# Shaping a nanobody against an Asp23/Gls24 family protein

A tyrosine in a loop is the only aromatic residue at this binding site, where it lies beside strands rich in valine. The target is an Asp23/Gls24 family envelope stress response protein, and the binder is a nanobody. All structures and binding effects described here are computed, not measured.

Target sequence: MNKGLINNNFGQVRISGEVIAMYAGLQAVECFGIVGMAAINMRDGLVRLLKRDSLSKGISVNIIDNKVSIDFHVIVSYGVSIMAVSDNLMTSVKYKVEKFSGMQVDKINVFVEGVRVID

Starting nanobody: EVQLQASGGGLVQAGGSLRLSCAASGRTISTLNMAWFRQAPGKEREFVTAIWANGNKKSYTDSVKGRFTISRDNAKNTVYLEMNSLKPEDTAVYYCATKDIVGDVVSLRSSGYDYWGQGTQVTVSS

Co-folded model of the target and the binder:
Amino acid sequence: MNKGLINNNFGQVRISGEVIAMYAGLQAVECFGIVGMAAINMRDGLVRLLKRDSLSKGISVNIIDNKVSIDFHVIVSYGVSIMAVSDNLMTSVKYKVEKFSGMQVDKINVFVEGVRVID
Amino acid sequence: EVQLQASGGGLVQAGGSLRLSCAASGRTISTLNMAWFRQAPGKEREFVTAIWANGNKKSYTDSVKGRFTISRDNAKNTVYLEMNSLKPEDTAVYYCATKDIVGDVVSLRSSGYDYWGQGTQVTVSS
Repeated sequence: MNKGLINNNFGQVRISGEVIAMYAGLQAVECFGIVGMAAINMRDGLVRLLKRDSLSKGISVNIIDNKVSIDFHVIVSYGVSIMAVSDNLMTSVKYKVEKFSGMQVDKINVFVEGVRVID
Repeated sequence: EVQLQASGGGLVQAGGSLRLSCAASGRTISTLNMAWFRQAPGKEREFVTAIWANGNKKSYTDSVKGRFTISRDNAKNTVYLEMNSLKPEDTAVYYCATKDIVGDVVSLRSSGYDYWGQGTQVTVSS
């Protein structure tokens, strides 16, 4: 089921996958070398950079038994090491999402969709 | 409409070199982002390198960085891939690809390209 359920002394907190996706996206774009999240237009195949209010459209979140899996679709900067950028993204977002949500992050996949030359 | 023809593959020993060519027709390459992909048996087609239309900016997958060089010759309407220090894991069919629109983003996915060459086999023996 794509929501987290956290009980406390006062009741229950429900955390949607969409909230996790937007939060994860906001943290991801602060990582060095990440230009932003990618939207893929299936008709023309063009990799398009998502605006900050739409970052979750490039992120898939699956929550099962309060365990979170996140797929990022990203555009990276020209000149960076894709592996180094991806490793840093995974480490940073895992930590931040776990603190934010109180749920364990089991898996993060990073799909590097394109490289952008920034003038 | 763009047509691409890749050539220059062959059998080479580890540590050797090859130069691949991708000749284009139907449109000038000076206005196109051009990319090389490769596909080893039983594996998905993977990004190798690209050159942007608007200058000589180039991107390389980490496993080939420092060994492969992409370049273009606008007068011959041809893109080249110089492959040095070849390793057995470089063995694959190499494809050149492009898309009919210019952008500042090069796709690292094969689905981001509309026009493909037929490929040229590169085999690196140990």

Numbering runs sequentially along each chain, without an antibody scheme. At the start, the binder's CDR3 loop follows a target strand, with D104, V106 and L108 making backbone hydrogen bonds to target V117, V115 and E113, respectively. In CDR2, W52 and K57 rest against the target's tyrosine, Y78.

## Round 1: L108→I and D114→Y

Q: What happens when CDR3 takes both L108→I and D114→Y?

A: Predicted binding is weaker, so the starting nanobody remains the working design. Binder L108 lies along target V112 through V115, while binder D114 only grazes target D44. The variant cannot be placed reliably. Isoleucine branches closer to the backbone and may fit the strand poorly, but either substitution could be responsible.

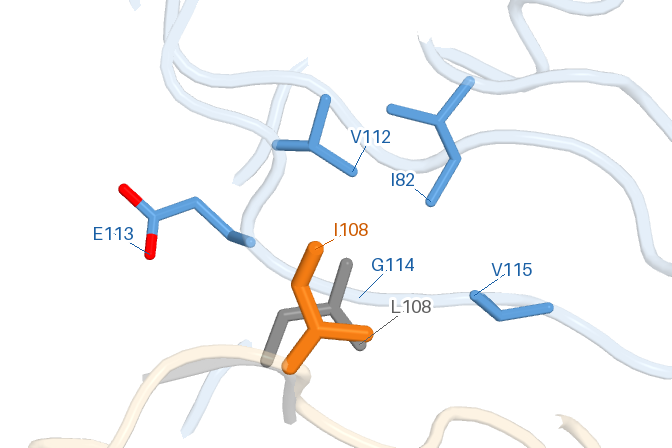
L108→I near target I82 and V112 through V115, with the old side chain gray, the new one orange and the target blue. Here and below, any dashes link polar atoms that lie close in one sampled model; the discussion ignores those that don't recur across predictions.

## Round 2: V105→I

Q: What does one extra carbon do in the CDR3 substitution V105→I?

A: It strengthens predicted binding, and I105 joins the working design. Valine contacts target V47, G114 and R116, and isoleucine keeps the latter two. The larger side chain may better fill the space over the glycine, though the contacts alone do not explain the gain.

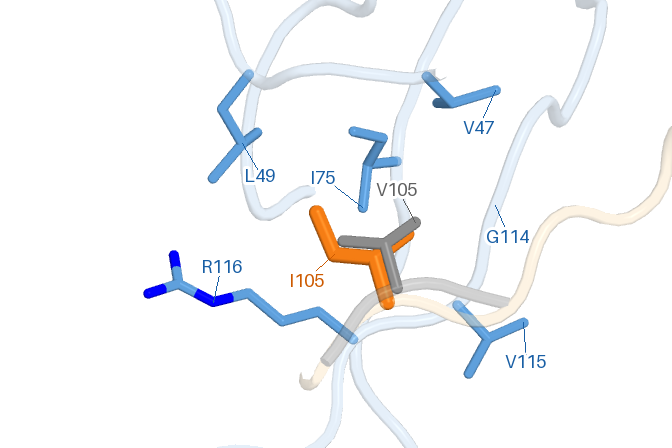
V105→I among target V47, I75, G114 and R116.

## Round 3: R109→N

Q: How does the design respond to R109→N, which removes a charge from CDR3?

A: Predicted binding is about the same, and R109 stays. Arginine leans on target I40 and forms a salt bridge with target E113, whereas asparagine offers E113 a hydrogen bond. Binder K57 also loses its salt bridge to target D119. A neutral polar partner for E113 appears sufficient.

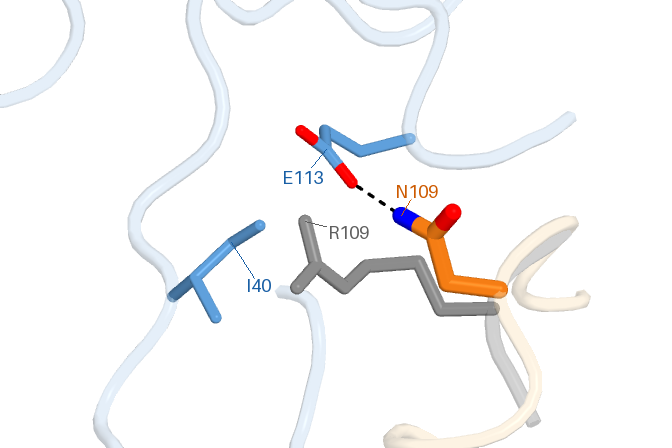
R109→N beside target I40 and E113.

## Round 4: V106→L

Q: What comes of lengthening a CDR3 side chain with V106→L?

A: Little changes in predicted binding, so V106 is retained. Both residues bond to target V115 through the backbone, which may explain the tolerance. Elsewhere, binder I105 gains contact with target R48 and I75, while binder W52 parts from target Y78 and binder K57 loses its bridge to target D119.

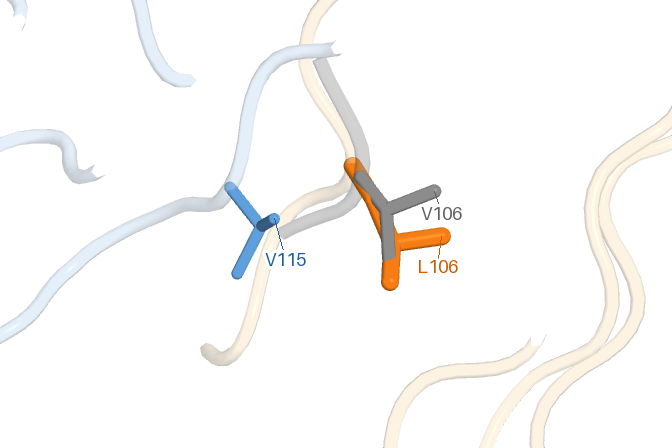
V106→L beside target V115.

## Round 5: S111→G

Q: What if S111→G removes a small CDR3 side chain?

A: Predicted binding becomes much weaker, and the substitution is dropped. Serine merely brushes target G45, yet the glycine variant has no dependable bound arrangement. So faint a contact does not account for the loss. Glycine may instead make the loop too flexible.

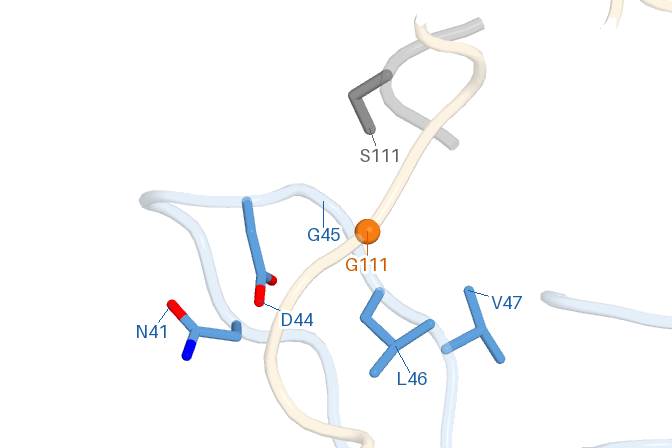
S111→G overlaid on the earlier pose, near target D44, G45 and L46.

## Round 6: S111→T

Q: How does S111→T fare at the same position?

A: It leaves predicted binding essentially level and is not adopted. Threonine skims target G45 just as serine does, and the bridge from binder K57 to target D119 disappears. There seems to be room for an added methyl group, but no reward for it.

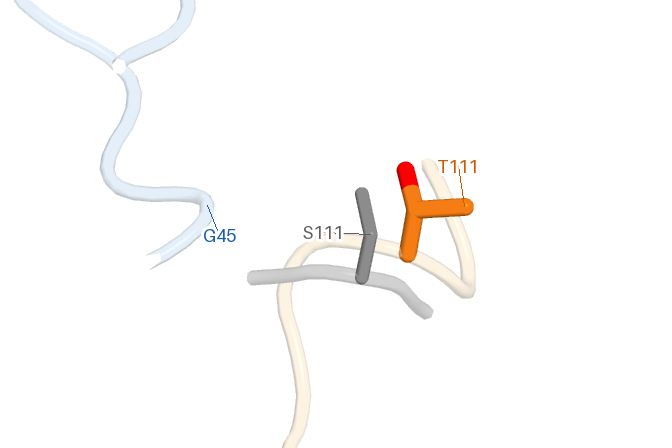
S111→T beside target G45.

## Round 7: S59→F

Q: What follows when S59→F puts an aromatic ring into CDR2?

A: Stronger predicted binding follows, and F59 is carried forward. Serine hardly reaches target V115, but phenylalanine presses against both V115 and I82. The ring probably helps by covering hydrophobic surface that a short, polar side chain leaves open.

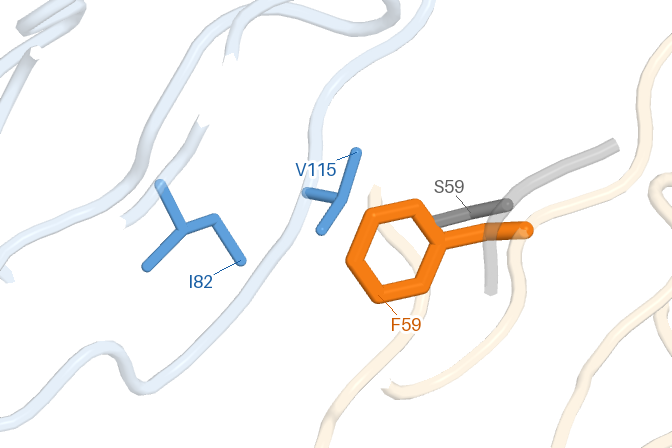
S59→F near target I82 and V115.

## Round 8: W52→G

Q: What is the effect of W52→G, which takes a tryptophan out of CDR2?

A: Predicted binding is stronger, and the working design takes G52. Tryptophan covers target Y78, V115 and V117, while glycine scarcely meets V117. However, binder F59 now also reaches target V76, Y78 and V80, suggesting that the bulky tryptophan keeps it from settling in.

The gain comes despite other losses: the backbone hydrogen bond from binder K58 to target Y78, and the packing of binder D104 and L108 against target R116 and E113, respectively.

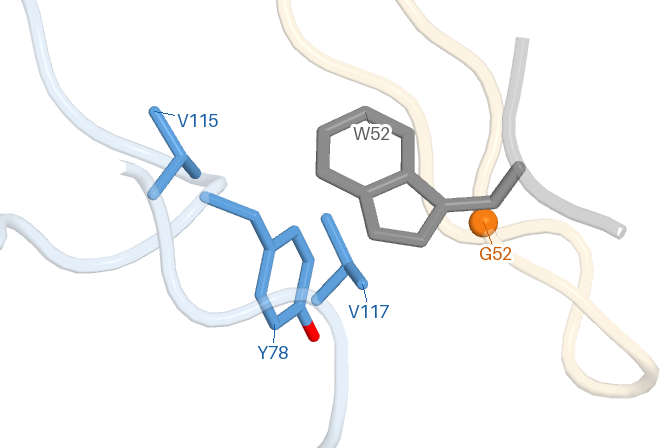
W52→G near target Y78, V115 and V117.

## Round 9: L108→R

Q: What does a positive charge do in CDR3 when introduced by L108→R?

A: It makes predicted binding far weaker, so L108 stays. Leucine sits on target V112, G114 and V115 and shares a backbone hydrogen bond with E113. No trustworthy pose emerges for arginine. Although target E113 is acidic, the surface under this side chain is largely nonpolar and probably ill suited to a long, charged group.

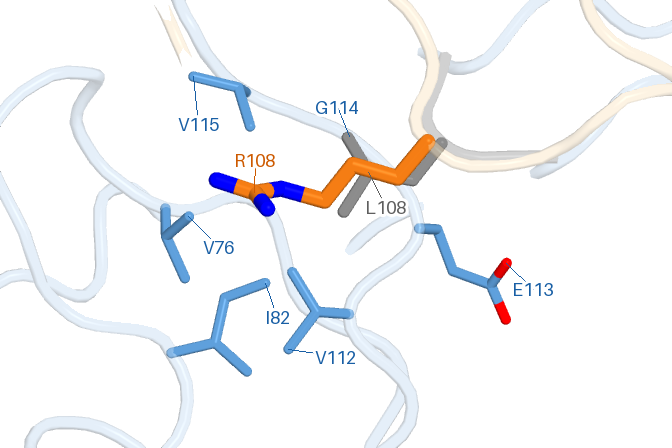
L108→R overlaid on the earlier pose, near target I82 and V112 through V115.

## Round 10: D104→N and V106→A

Q: How do D104→N and V106→A act together in CDR3?

A: The pair sharply weakens predicted binding and is set aside. Both positions keep their backbone bonds, 104 to target V117 and 106 to target V115, along with their respective packing on I118 and V117. Binder F59 loses touch with target V80, but the contacts explain little. The missing negative charge may matter, since binder D104 pairs with target R116 in the starting model.

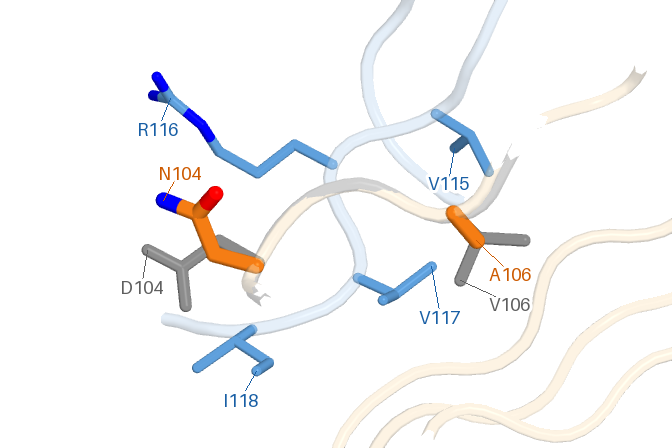
D104→N and V106→A along target V115 through I118.

## Round 11: V106→A and S111→E

Q: What if V106→A is paired with S111→E?

A: Predicted binding comes out stronger, and both enter the working design. Alanine preserves valine's backbone bond to target V115 and its contact with V117. Glutamate lightly approaches target D44 as well as G45, which offers no clear explanation, and neither substitution can be credited alone. Since alanine is acceptable here, suspicion for the previous round falls mainly on D104→N.

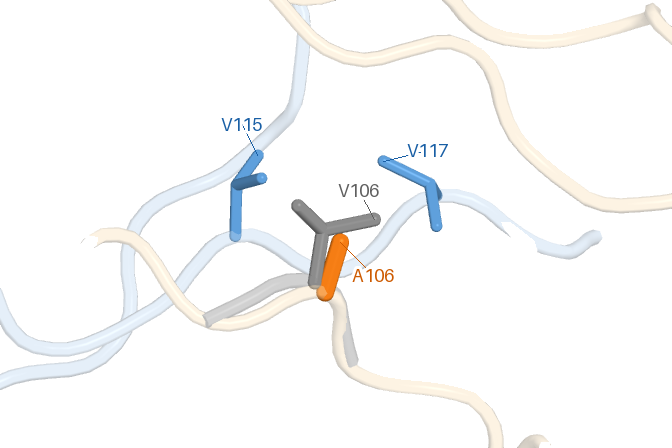
V106→A beside target V115 and V117.

## Round 12: F59→S

Q: What happens when F59→S restores the original CDR2 serine?

A: Binding is predicted to be much weaker, and F59 is kept. Its ring spans target V76, Y78, I82 and V115, and without it the nanobody has no convincing placement. With binder W52 already gone, serine presumably leaves this hydrophobic patch with little cover.

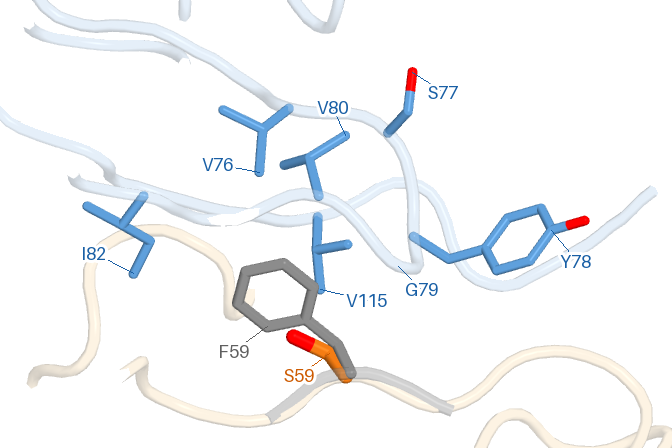
F59→S overlaid on the earlier pose, near target V76, Y78, I82 and V115.

## Round 13: F59→Y and L108→S

Q: What results from adding hydroxyl groups to CDR2 and CDR3 through F59→Y and L108→S?

A: The result is far weaker predicted binding, and neither is retained. Binder F59 and L108 cover adjoining surfaces that meet at target V115, and the variant's position is uncertain. Serine gives up nonpolar bulk, and tyrosine may bury an unpartnered hydroxyl, but their effects cannot be separated.

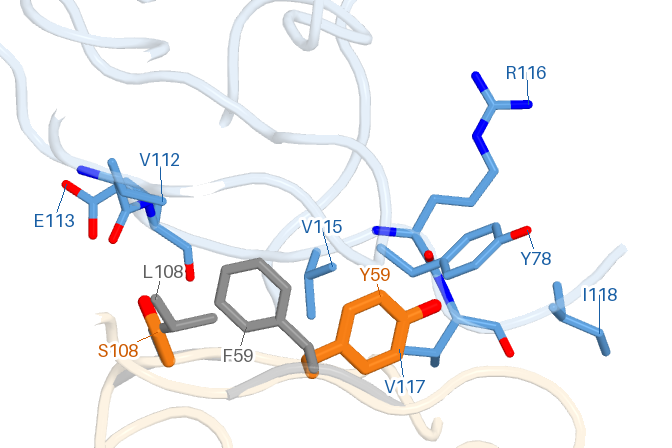
F59→Y and L108→S overlaid on the earlier pose, near target Y78, V112, E113 and V115.

## Round 14: I105→L

Q: How does CDR3 respond to the exchange of isomers I105→L?

A: Predicted binding weakens greatly, so I105 remains. Isoleucine by now nestles among target V47, I75, G114, V115 and R116, whereas leucine yields no reliable complex. Valine and isoleucine both branch at the first side-chain carbon, a shape that favors extended strands and may also suit this pocket.

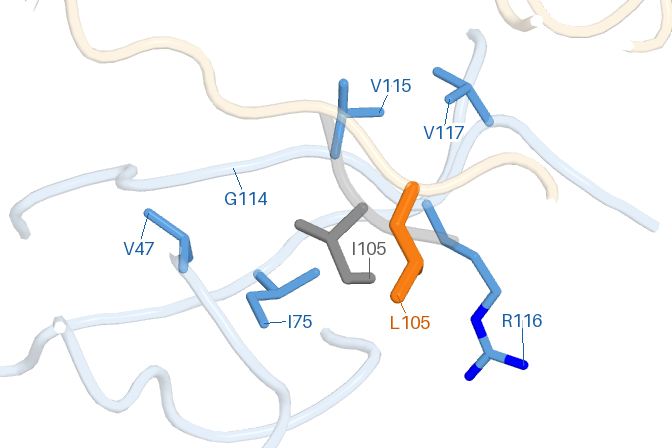
I105→L overlaid on the earlier pose, among target V47, I75 and G114 through V117.

## Round 15: S107→Q

Q: What does the longer polar side chain of S107→Q do in CDR3?

A: It gives much weaker predicted binding and is discarded. Serine sits lightly between target G45, V47, E113 and G114. Glutamine packs against target L46 and V47 and hydrogen bonds to the V47 backbone. These added contacts do not explain the decline, though extra bulk could strain the neighboring strand pairing.

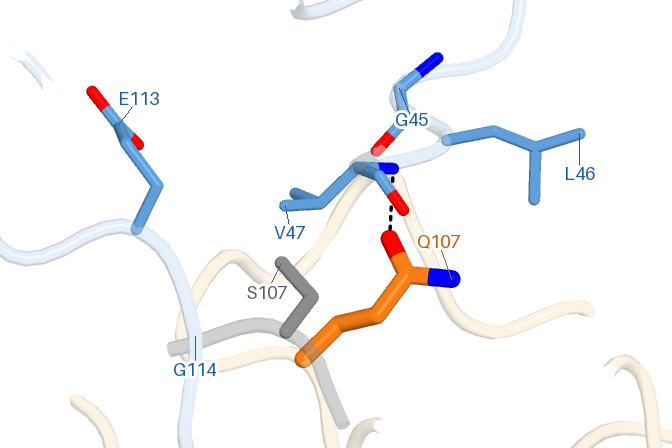
S107→Q among target G45, L46, V47, E113 and G114.

## Round 16: S107→N and E111→R

Q: Where does combining S107→N with the CDR3 charge reversal E111→R lead?

A: Predicted binding is far weaker, leaving the working design unchanged. Asparagine bonds to the backbone of target G45 and rests on V47. Arginine makes no lasting contact where glutamate skirts target D44 and G45, and binder framework residue K65 loses its bond to the target V80 backbone. Crowding at binder position 107 would fit the glutamine result, but the reversal may contribute.

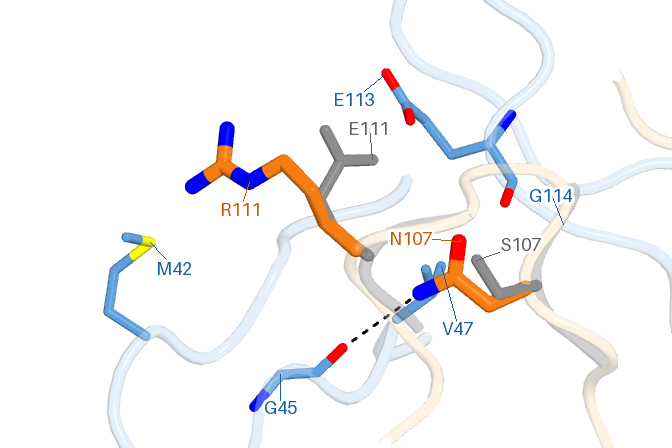
S107→N and E111→R with target M42, G45, V47, E113 and G114.

## Round 17: D104→N and I105→W

Q: What do the adjacent CDR3 substitutions D104→N and I105→W produce?

A: They produce much weaker predicted binding, and both are rejected. Binder D104 normally bonds to the target V117 backbone and lies against I118, while binder I105 reaches target V47 and I75. The variant cannot be positioned with confidence. Tryptophan may overfill the pocket, although D104→N is already suspect.

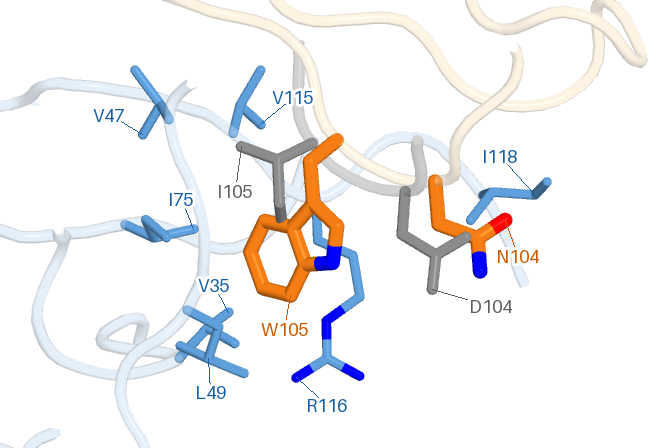
D104→N and I105→W overlaid on the earlier pose, near target V47, I75, R116 and I118.

## The resulting design and the target's preferences

The best design is that of round 11, carrying W52→G, S59→F, V105→I, V106→A and S111→E. Its predicted binding is far stronger than the starting nanobody's, and its interface is modelled with confidence.

Final nanobody: EVQLQASGGGLVQAGGSLRLSCAASGRTISTLNMAWFRQAPGKEREFVTAIGANGNKKFYTDSVKGRFTISRDNAKNTVYLEMNSLKPEDTAVYYCATKDIVGDIASLRSEGYDYWGQGTQVTVSS

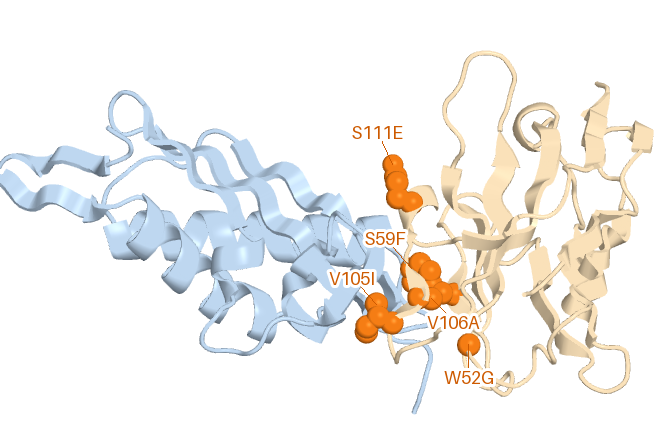
The whole final complex, with the target pale blue, the binder pale orange and side chains that differ from the start as orange spheres.

The predictions favor a CDR3 that pairs its backbone with target E113, V115 and V117, supported by isoleucine at binder position 105 and leucine at 108. In CDR2, they favor phenylalanine at 59 against target V76, Y78, I82 and V115, with glycine at binder position 52 apparently making room.

Around this core, binder K57 and R109 form modelled salt bridges with target D119 and E113, though both seem dispensable. Binder D62, K65 and K99 add hydrogen bonds whose value is untested. The predictions also support keeping aspartate at binder position 104 and a small serine at 107, while 106 accepts alanine, valine or leucine and 111 accepts serine, threonine or glutamate.

In the binder, they argue against serine at 59 once W52 is gone, leucine at 105, longer amides at 107, arginine at 108 and glycine at 111. Asparagine at 104, tryptophan at 105 and serine or isoleucine at 108 also look risky, though that evidence comes only from paired substitutions.